Scientist: The target is UPF0342 protein HF992_08010 from Streptococcus: MSENIYDLANHLERAIRKLPEYEAVASAKKEIEQNPEAATLFKEYTDFQAELQGLMQTGQLPSQDLQDRMKELSQRLEANAIVSNYLVKQQQLSVYLSDIERIVFKPLQDLI

The starting nanobody, numbered sequentially along its chain, is: EVQLVESGGGLVQAGGSLRLSCVASGIKFVNDFFAWYRQPPGNERDWVATIYRRSTNYADSVKGRFTVSRDNAKNTLYLQMNSLEPEDTATYYCWDFSNDIWGQGTLVTVSS

Folding the sequences together gives this model.
């Protein structure tokens, strides 16, 4: 079988979508979308994550106000079973994907 | 209950290397924002490095010598310190932004 690197990458992407861990996250996300309270909370979480990413782009450290907002948000995330379930499943998938990422980037790491 | 435990500190000669570890326990979610700080003897705690997802930032005094990384499978944050100088002598702390929790610290002493 003749395969180029982009065909292999596309095959990997499809295989990742079939992982039980991926399907668990997808199912949990649908449950969030069907629950208005969970969906609102999840949007707050994703908006906050975007704010943190912006801080990294500018090299800034988080302020006390941002810390206080994160503490309050964390309490609400923990208290919502639907969003909490998503975050647990996402963590499990993230562990699996970080192993794959390490393998994919090893050739570059060998040259640095 | 979130806990952070640093390790890997010790006595090292100038020019040497150490790798510090920070093991996080009690975390139910992917914790994306961590930092390393250090407190030189008799001085204030200084920021060293920040990691958020795949983004990293460093204090100017350690750029090119220190590398922060993480292993999500082990819930462990690392600080690789190379080309150590006597001015790097300090107690090193890891910090969890989301929970505003510090570890107990690990002492690094760099002798000339």
């Amino acid at each position: 079988m003749s395969e180029n690197i982009y065909d292999l990458a596309n095959h990997l992407e499809r295989a990742i979508r079939k992982l039980p861990e991926y399907e668990a996250v997808a199912s949990a996300k649908k449950e969030i979308e069907q629950n208005p309270e969970a969906a609102t909370l999840f949007k707050e979480y994703t908006d906050f994550q975007a704010e943190l990413q912006g801080l990294m782009q500018t090299g800034q450290l988080p302020s006390q106000d941002l810390q206080d907002r994160m503490k309050e948000l964390s309490q609400r995330l923990e208290a919502n079973a639907i969003v909490s379930n998503y975050l647990v499943k996402q963590q499990q998938l993230s562990v699996y994907l970080s192993d794959i990422e390490r393998i994919v980037f090893k050739p570059l790491q060998d040259l640095i | 209950e979130v806990q952070l435990v640093e390790s890997g500190g010790g006595l090292v000669q100038a020019g040497g290397s150490l790798r510090l570890s920070c093991v996080a326990s009690g975390i139910k979610f992917v914790n994306d924002f961590f930092a390393w700080y250090r407190q030189p003897p008799g001085n204030e705690r200084d920021w060293v490095a920040t990691i958020y997802r795949r983004s990293t930032n460093y204090a100017d005094s350690v750029k090119g010598r220190f590398t922060v990384s993480r292993d999500n499978a082990k819930n462990t944050l690392y600080l690789q310190m190379n080309s150590l100088e006597p001015e790097d002598t300090a107690t090193y702390y890891c910090w969890d932004f989301s929970n505003d929790i510090w570890g107990q610290g690990t002492l690094v002493t760099v002798s000339s």

Colleague: All structures and binding effects here are predictions from modelled interfaces, not measurements.

Scientist: The first mutant gives the binder asparagine in place of Arg53, isoleucine in place of Arg54 and glutamine in place of Asp100. What do the original residues touch?

Colleague: Arg53 hydrogen-bonds to target Gln49, while Arg54 and Asp100 form salt bridges with target Glu101 and Lys71, respectively. The mutant is far less likely to bind than the start, by the model. No reliable pose emerges, perhaps because neutral side chains cannot complement those target charges.

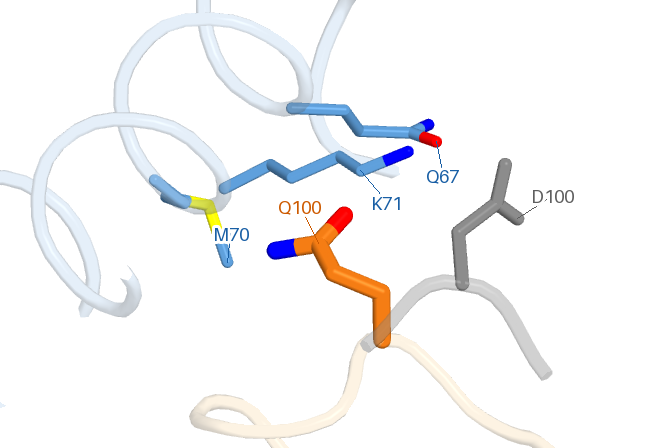
Glutamine in place of binder Asp100 near target Gln67, Met70 and Lys71, with the old side chain gray, the new one orange and target residues blue. In every panel, a dashed line is a polar contact in that particular model; the text follows the consensus of the predictions, so the two can differ.

Scientist: What about glutamine in place of Phe33 and glycine in place of Trp95?

Colleague: Binder Phe33 rests against target Leu52, Met56 and Pro62, and Trp95 against target Gln67. This is a large predicted loss, with no dependable placement. Glutamine probably suits that nonpolar patch poorly, and glycine leaves nothing where a broad ring sat.

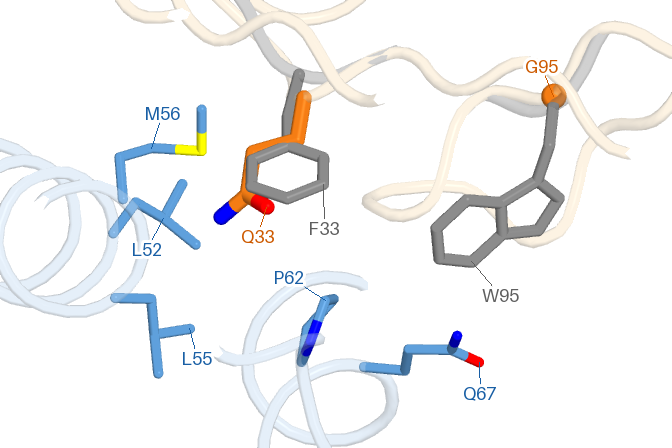
Glutamine in place of binder Phe33 and glycine in place of Trp95, overlaid on the earlier pose beside target Leu52, Met56, Pro62 and Gln67.

Scientist: And aspartate in place of Tyr52, tyrosine in place of Arg53 and proline in place of Phe97?

Colleague: Binder Tyr52 and Arg53 both hydrogen-bond to target Gln49. Phe97, in CDR3, nestles among target Phe48, Leu52, Pro62, Leu66, Gln67 and Met70. By the model, binding becomes much less likely, and the pose is uncertain. Aspartate brings charge near nonpolar residues and proline may distort CDR3, but the effects cannot be separated.

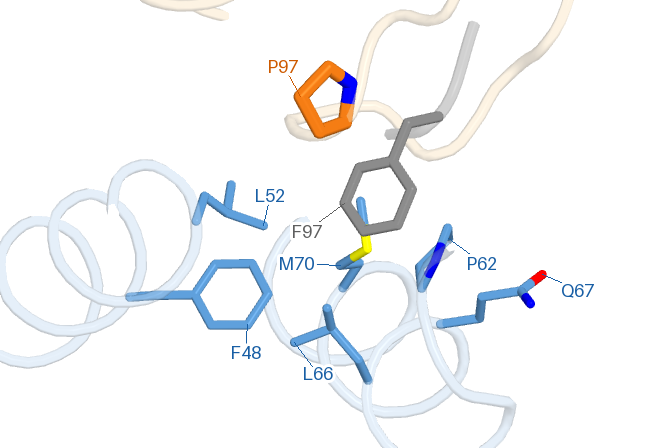
Proline in place of binder Phe97, with target Phe48, Leu52, Pro62, Leu66 and Met70.

Scientist: How does the binder fare with glycine in place of Ser55 and leucine in place of Phe97?

Colleague: Ser55 hydrogen-bonds to target Gln53 and touches target Met56, while Phe97 occupies that mostly hydrophobic patch. The predicted loss is large, leaving no trustworthy contacts to inspect. Branched leucine may fit the patch badly despite being nonpolar, or glycine may loosen CDR2.

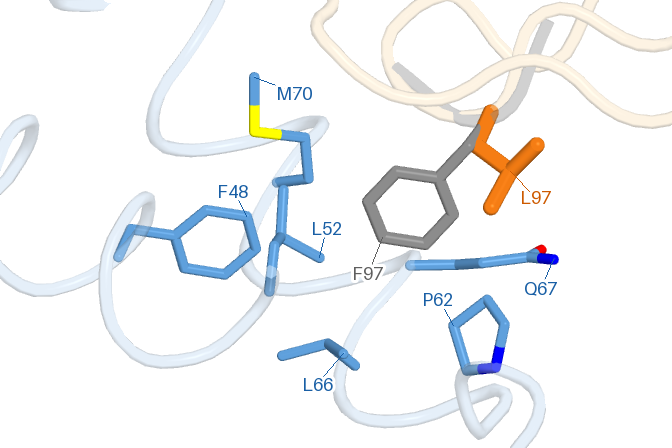
Leucine in place of binder Phe97, overlaid on the earlier pose among target Phe48, Leu52, Pro62 and Met70.

Scientist: Take phenylalanine in place of Arg53 with serine in place of Asn57.

Colleague: Binder Arg53 bonds to target Gln49, and Asn57 lies against target Met56, hydrogen-bonding to its backbone. The model makes this mutant far less likely to bind and cannot place it reliably. Phenylalanine cannot supply arginine's hydrogen bond, and serine may be too short to reach that backbone.

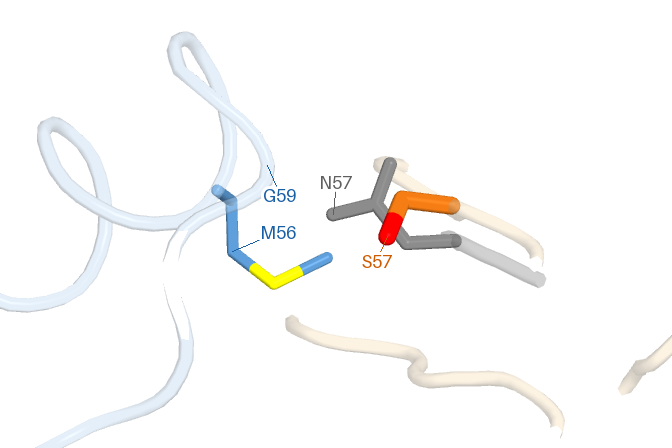
Serine in place of binder Asn57, beside target Met56 and Gly59.

Scientist: What happens with isoleucine in place of Phe29, phenylalanine in place of Tyr52 and arginine in place of Asn99?

Colleague: Binder Phe29 contacts target Leu77, Glu78 and Leu87. Tyr52 bonds to target Gln49 and lies along target Leu52, Gln53 and Met56, while Asn99 has no consistent partner. The result is a predicted gain, so this mutant becomes the incumbent. Phe52 keeps the ring packing without the hydrogen bond, and neither Ile29 nor Arg99 makes a lasting contact. Elsewhere, binder Val30 gains packing with target Ser94 and Val95, and binder Asn31 hydrogen-bonds to that serine. A resettled CDR1 may help, though no single replacement can be credited.

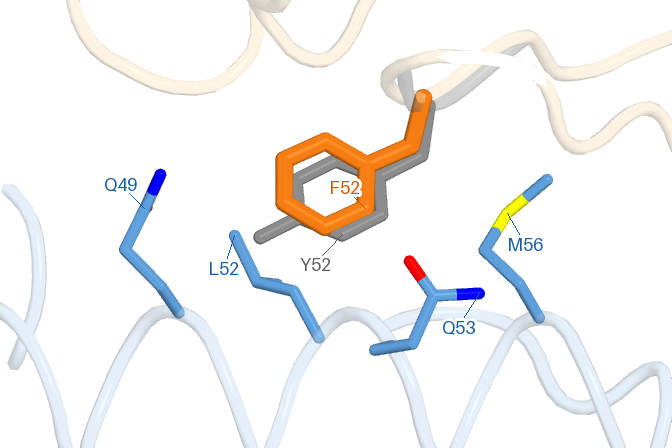
Phenylalanine in place of binder Tyr52, with target Gln49, Leu52, Gln53 and Met56.

Scientist: On that incumbent, what of threonine in place of Arg54 and leucine in place of Thr56?

Colleague: Binder Arg54 pairs with target Glu101, whereas Thr56 only grazes target Met56. A large predicted loss follows, without a convincing pose. Removing the salt bridge is a plausible cause, although the bulkier leucine could also disturb CDR2.

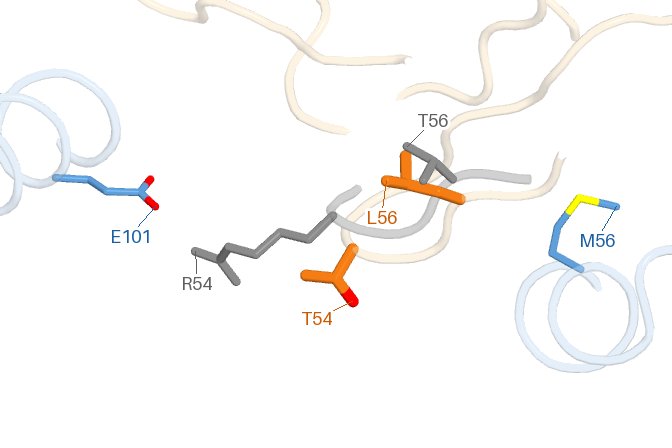
Threonine in place of binder Arg54 and leucine in place of Thr56, with target Met56 and Glu101.

Scientist: Consider glutamate in place of Asp32, serine in place of Phe33 and methionine in place of Trp95.

Colleague: Binder Asp32 just brushes target Gln91, Phe33 covers target Leu52, Met56 and Pro62, and Trp95 meets target Gln67. This mutant is much less likely to bind than the incumbent, by the model. Its position is unresolved, but losing both aromatic side chains probably strips away useful packing surface.

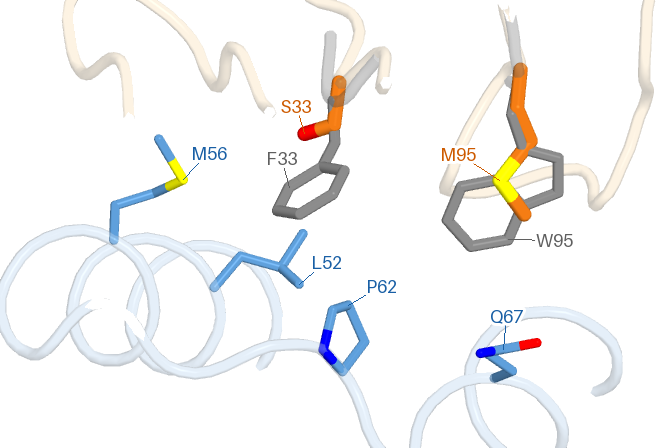
Serine in place of binder Phe33 and methionine in place of Trp95, overlaid on the earlier pose near target Leu52, Met56, Pro62 and Gln67.

Scientist: What about tryptophan in place of Phe52 and isoleucine in place of Asn57?

Colleague: Binder Phe52 lies along the target helix from Gln49 to Met56, and Asn57 bonds to that methionine's backbone. The pair brings a large predicted loss and no settled pose. Tryptophan may be too bulky here, and isoleucine's side chain cannot hydrogen-bond.

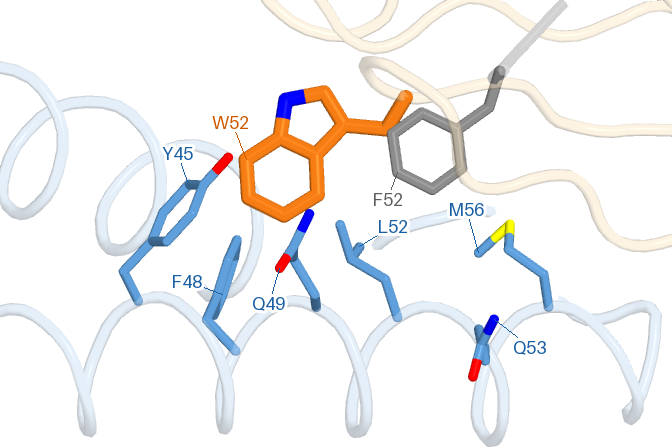
Tryptophan in place of binder Phe52, near target Tyr45, Phe48, Gln49, Leu52, Gln53 and Met56.

Scientist: And tryptophan in place of Ile51, valine in place of Arg54 and isoleucine in place of Ser55?

Colleague: Binder Ile51 hardly reaches target Met56, Arg54 pairs with target Glu101, and Ser55 bonds to target Gln53. Binding is far less likely, by the model, and the nanobody docks differently. Val54 now meets target Tyr45, Leu87 and Gln90, and Ile55 meets target Tyr45, Thr46 and Gln49, both also making backbone hydrogen bonds. Trp51 finds no stable partner. The new packing apparently fails to compensate for the original arrangement.

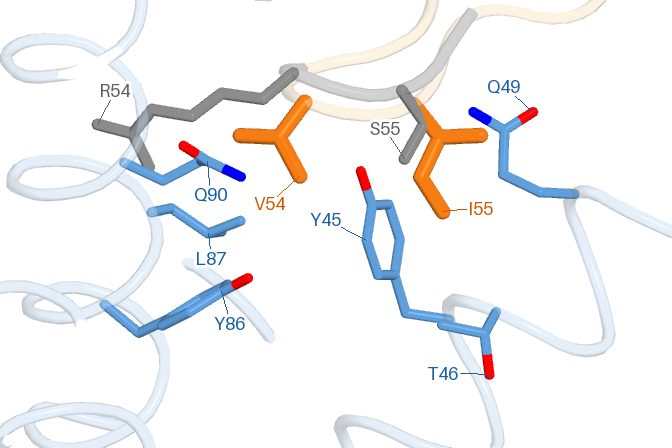
Isoleucine in place of binder Ser55 and valine in place of Arg54, with the old binder overlaid on the new pose near target Tyr45, Thr46, Gln49, Leu87 and Gln90.

Scientist: Suppose the binder has threonine in place of Asn31, asparagine in place of Asp32 and leucine in place of Phe97.

Colleague: Asn31 hydrogen-bonds to target Ser94, Asp32 skims target Gln91, and Phe97 fills the patch around target Leu52 and Met70. The predicted loss is large, and no pose is credible. Leucine at 97 again accompanies a loss, which suggests a poor fit, but neither mutant isolates it.

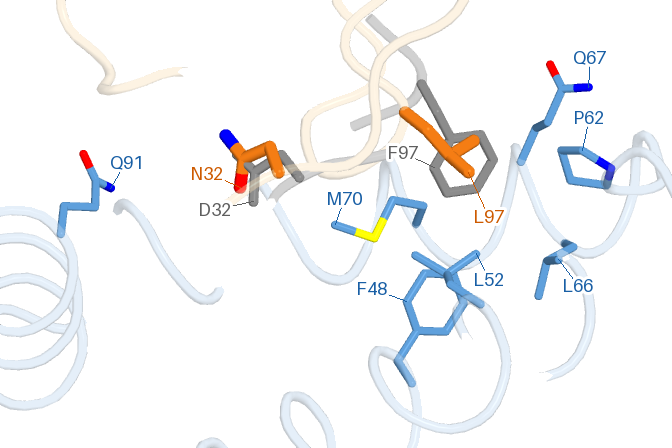
Leucine in place of binder Phe97 and asparagine in place of Asp32, with target Phe48, Leu52, Met70 and Gln91.

Scientist: How about tyrosine in place of Phe33 and methionine in place of Phe97?

Colleague: Both binder rings touch target Leu52 and Pro62 within the hydrophobic patch. By the model, this mutant is more likely to bind, and it becomes the incumbent. Tyr33 keeps those partners but loses target Met56. Met97 holds target Leu52, Pro62, Gln67 and Met70, giving up Phe48 and Leu66. Tyrosine preserves the ring, and flexible methionine may adapt where leucine cannot, but the contacts alone do not explain the gain.

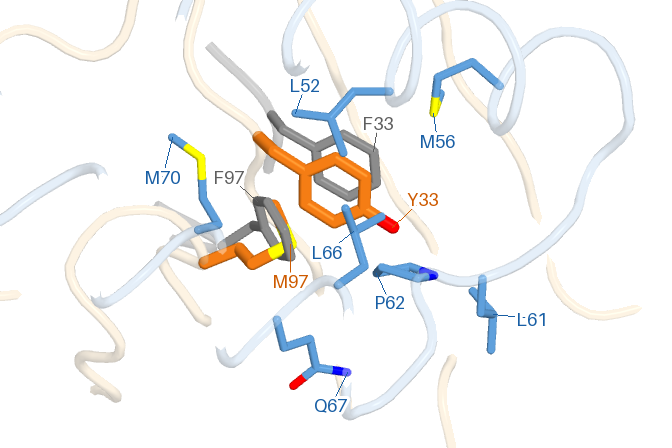
Methionine in place of binder Phe97 and tyrosine in place of Phe33, among target Leu52, Met56, Pro62, Gln67 and Met70.

Scientist: What follows from tyrosine in place of Ile29, isoleucine in place of Val30 and tyrosine in place of Phe52?

Colleague: In the incumbent, Ile29 only brushes target Gln91, Val30 touches target Ser94, and Phe52 lines the helix around target Gln53. The predicted gain is large, and all three replacements carry forward. Tyr29 settles against target Glu78, Ser84, Leu87 and Val88. Ile30 contacts target Gln91 and bonds to it through its own backbone, while Tyr52 hydrogen-bonds to the side chain and backbone of target Gln49.

The binder's framework joins in, with Asn72 and Asn75 bonding to target Gln91 and Ala73 touching target Val95. Binder Lys28 lets go of target Gln91, and binder Ser55 loses its bond to target Gln53. Broader packing and the restored hydroxyl at 52 plausibly outweigh those losses.

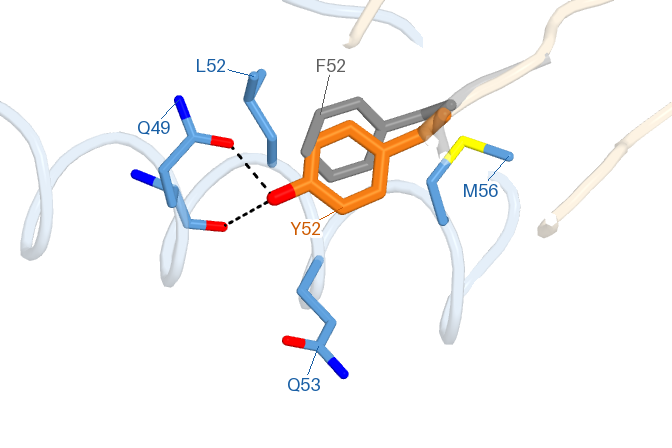
Tyrosine in place of binder Phe52, with target Gln49, Leu52, Gln53 and Met56.

Scientist: Now take arginine in place of Tyr33, aspartate in place of Tyr52 and tyrosine in place of Asp100.

Colleague: Binder Tyr33 sits against target Leu52 and Pro62, Tyr52 holds target Gln49, and Asp100 pairs with target Lys71. The model finds this mutant far less likely to bind, with no clear docking position. Putting charges against nonpolar surface while removing a salt bridge probably costs too much.

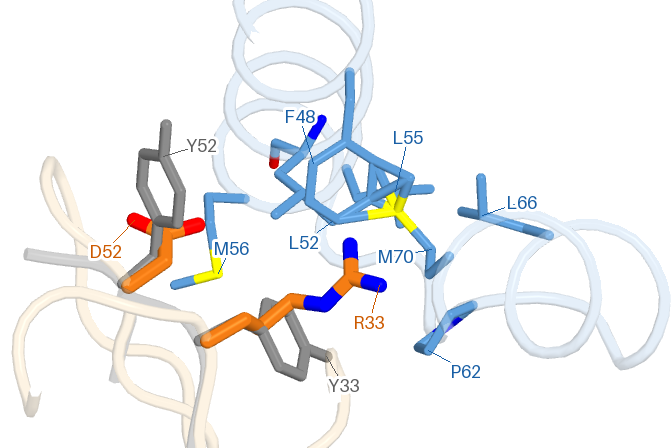
Arginine in place of binder Tyr33 and aspartate in place of Tyr52, overlaid on the earlier pose near target Phe48, Leu52, Met56 and Pro62.

Scientist: What of serine in place of Tyr33 and phenylalanine in place of Ser98?

Colleague: Binder Tyr33 covers target Leu52 and Pro62, while Ser98 lightly touches target Met70, Lys71 and Ser74. The outcome is a large predicted loss. Phe98 packs broadly against target Phe48, Met70, Leu73, Ser74 and Leu77, but Ser33 scarcely reaches the target. Binder Asn57, Trp95 and Met97 lose packing with target Met56, Pro62 and Leu52, respectively. The added ring seemingly cannot make up for a weakened hydrophobic core.

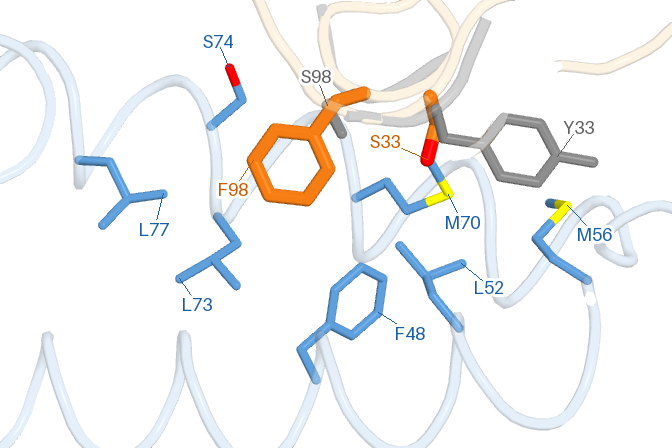
Phenylalanine in place of binder Ser98 and serine in place of Tyr33, with target Phe48, Leu52, Met70, Leu73 and Leu77.

Scientist: And lysine in place of Thr50, valine in place of Arg53 and lysine in place of Arg54?

Colleague: Binder Thr50 touches target Met56, Arg53 bonds to target Gln49, and Arg54 pairs with target Glu101. This mutant is much less likely to bind, by the model. Lys54 keeps the salt bridge and Lys50 bonds to the backbones of target Gly59 and Gln60, but Val53 has no steady partner. Binder Tyr52 also loses its bond to the backbone of target Gln49, so a weaker hold on that glutamine may contribute.

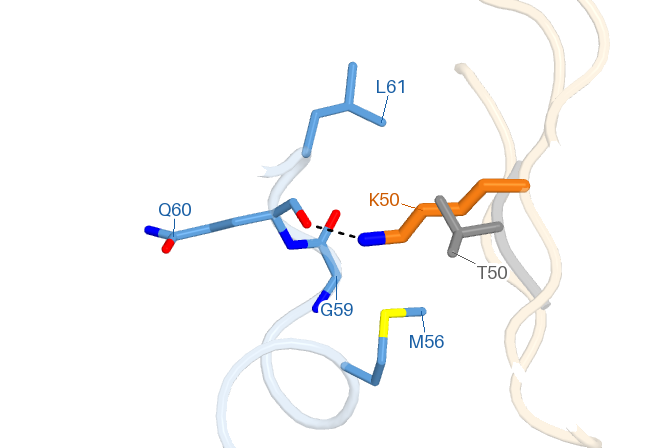
Lysine in place of binder Thr50, beside target Met56, Gly59, Gln60 and Leu61.

Scientist: Which design comes out best overall?

Colleague: The incumbent with Tyr29, Ile30, Tyr33, Met97 and Arg99, and with Tyr52 restored, is a large predicted gain over the start: EVQLVESGGGLVQAGGSLRLSCVASGIKYINDYFAWYRQPPGNERDWVATIYRRSTNYADSVKGRFTVSRDNAKNTLYLQMNSLEPEDTATYYCWDMSRDIWGQGTLVTVSS

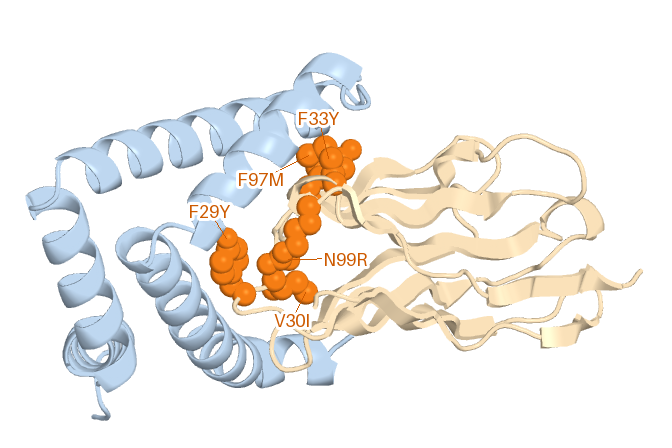
The whole final complex, with the target pale blue, the binder pale orange and side chains that differ from the start as orange spheres.

Scientist: What does this target want from a binder?

Colleague: The predictions favor covering target Leu52, Met56, Pro62, Gln67 and Met70 with aromatic rings at binder positions 33, 52 and 95, plus methionine or phenylalanine at 97. Tyrosine at 52 also bonds to target Gln49, while binder Tyr29 and Ile30 extend the interface toward target Leu87 and Gln91.

Around that core, the favored design has binder Arg53 bonding to target Gln49 and binder Asn57 to the backbone of target Met56. Its Arg54, Arg99 and Asp100 pair with target Glu101, Glu78 and Lys71, respectively.

The predictions disfavor small or nonaromatic polar residues at binder position 33, aspartate or tryptophan at 52, leucine or proline at 97, and trading CDR2's polar contacts for hydrophobic bulk. Because the replacements come in combinations, each preference remains an inference.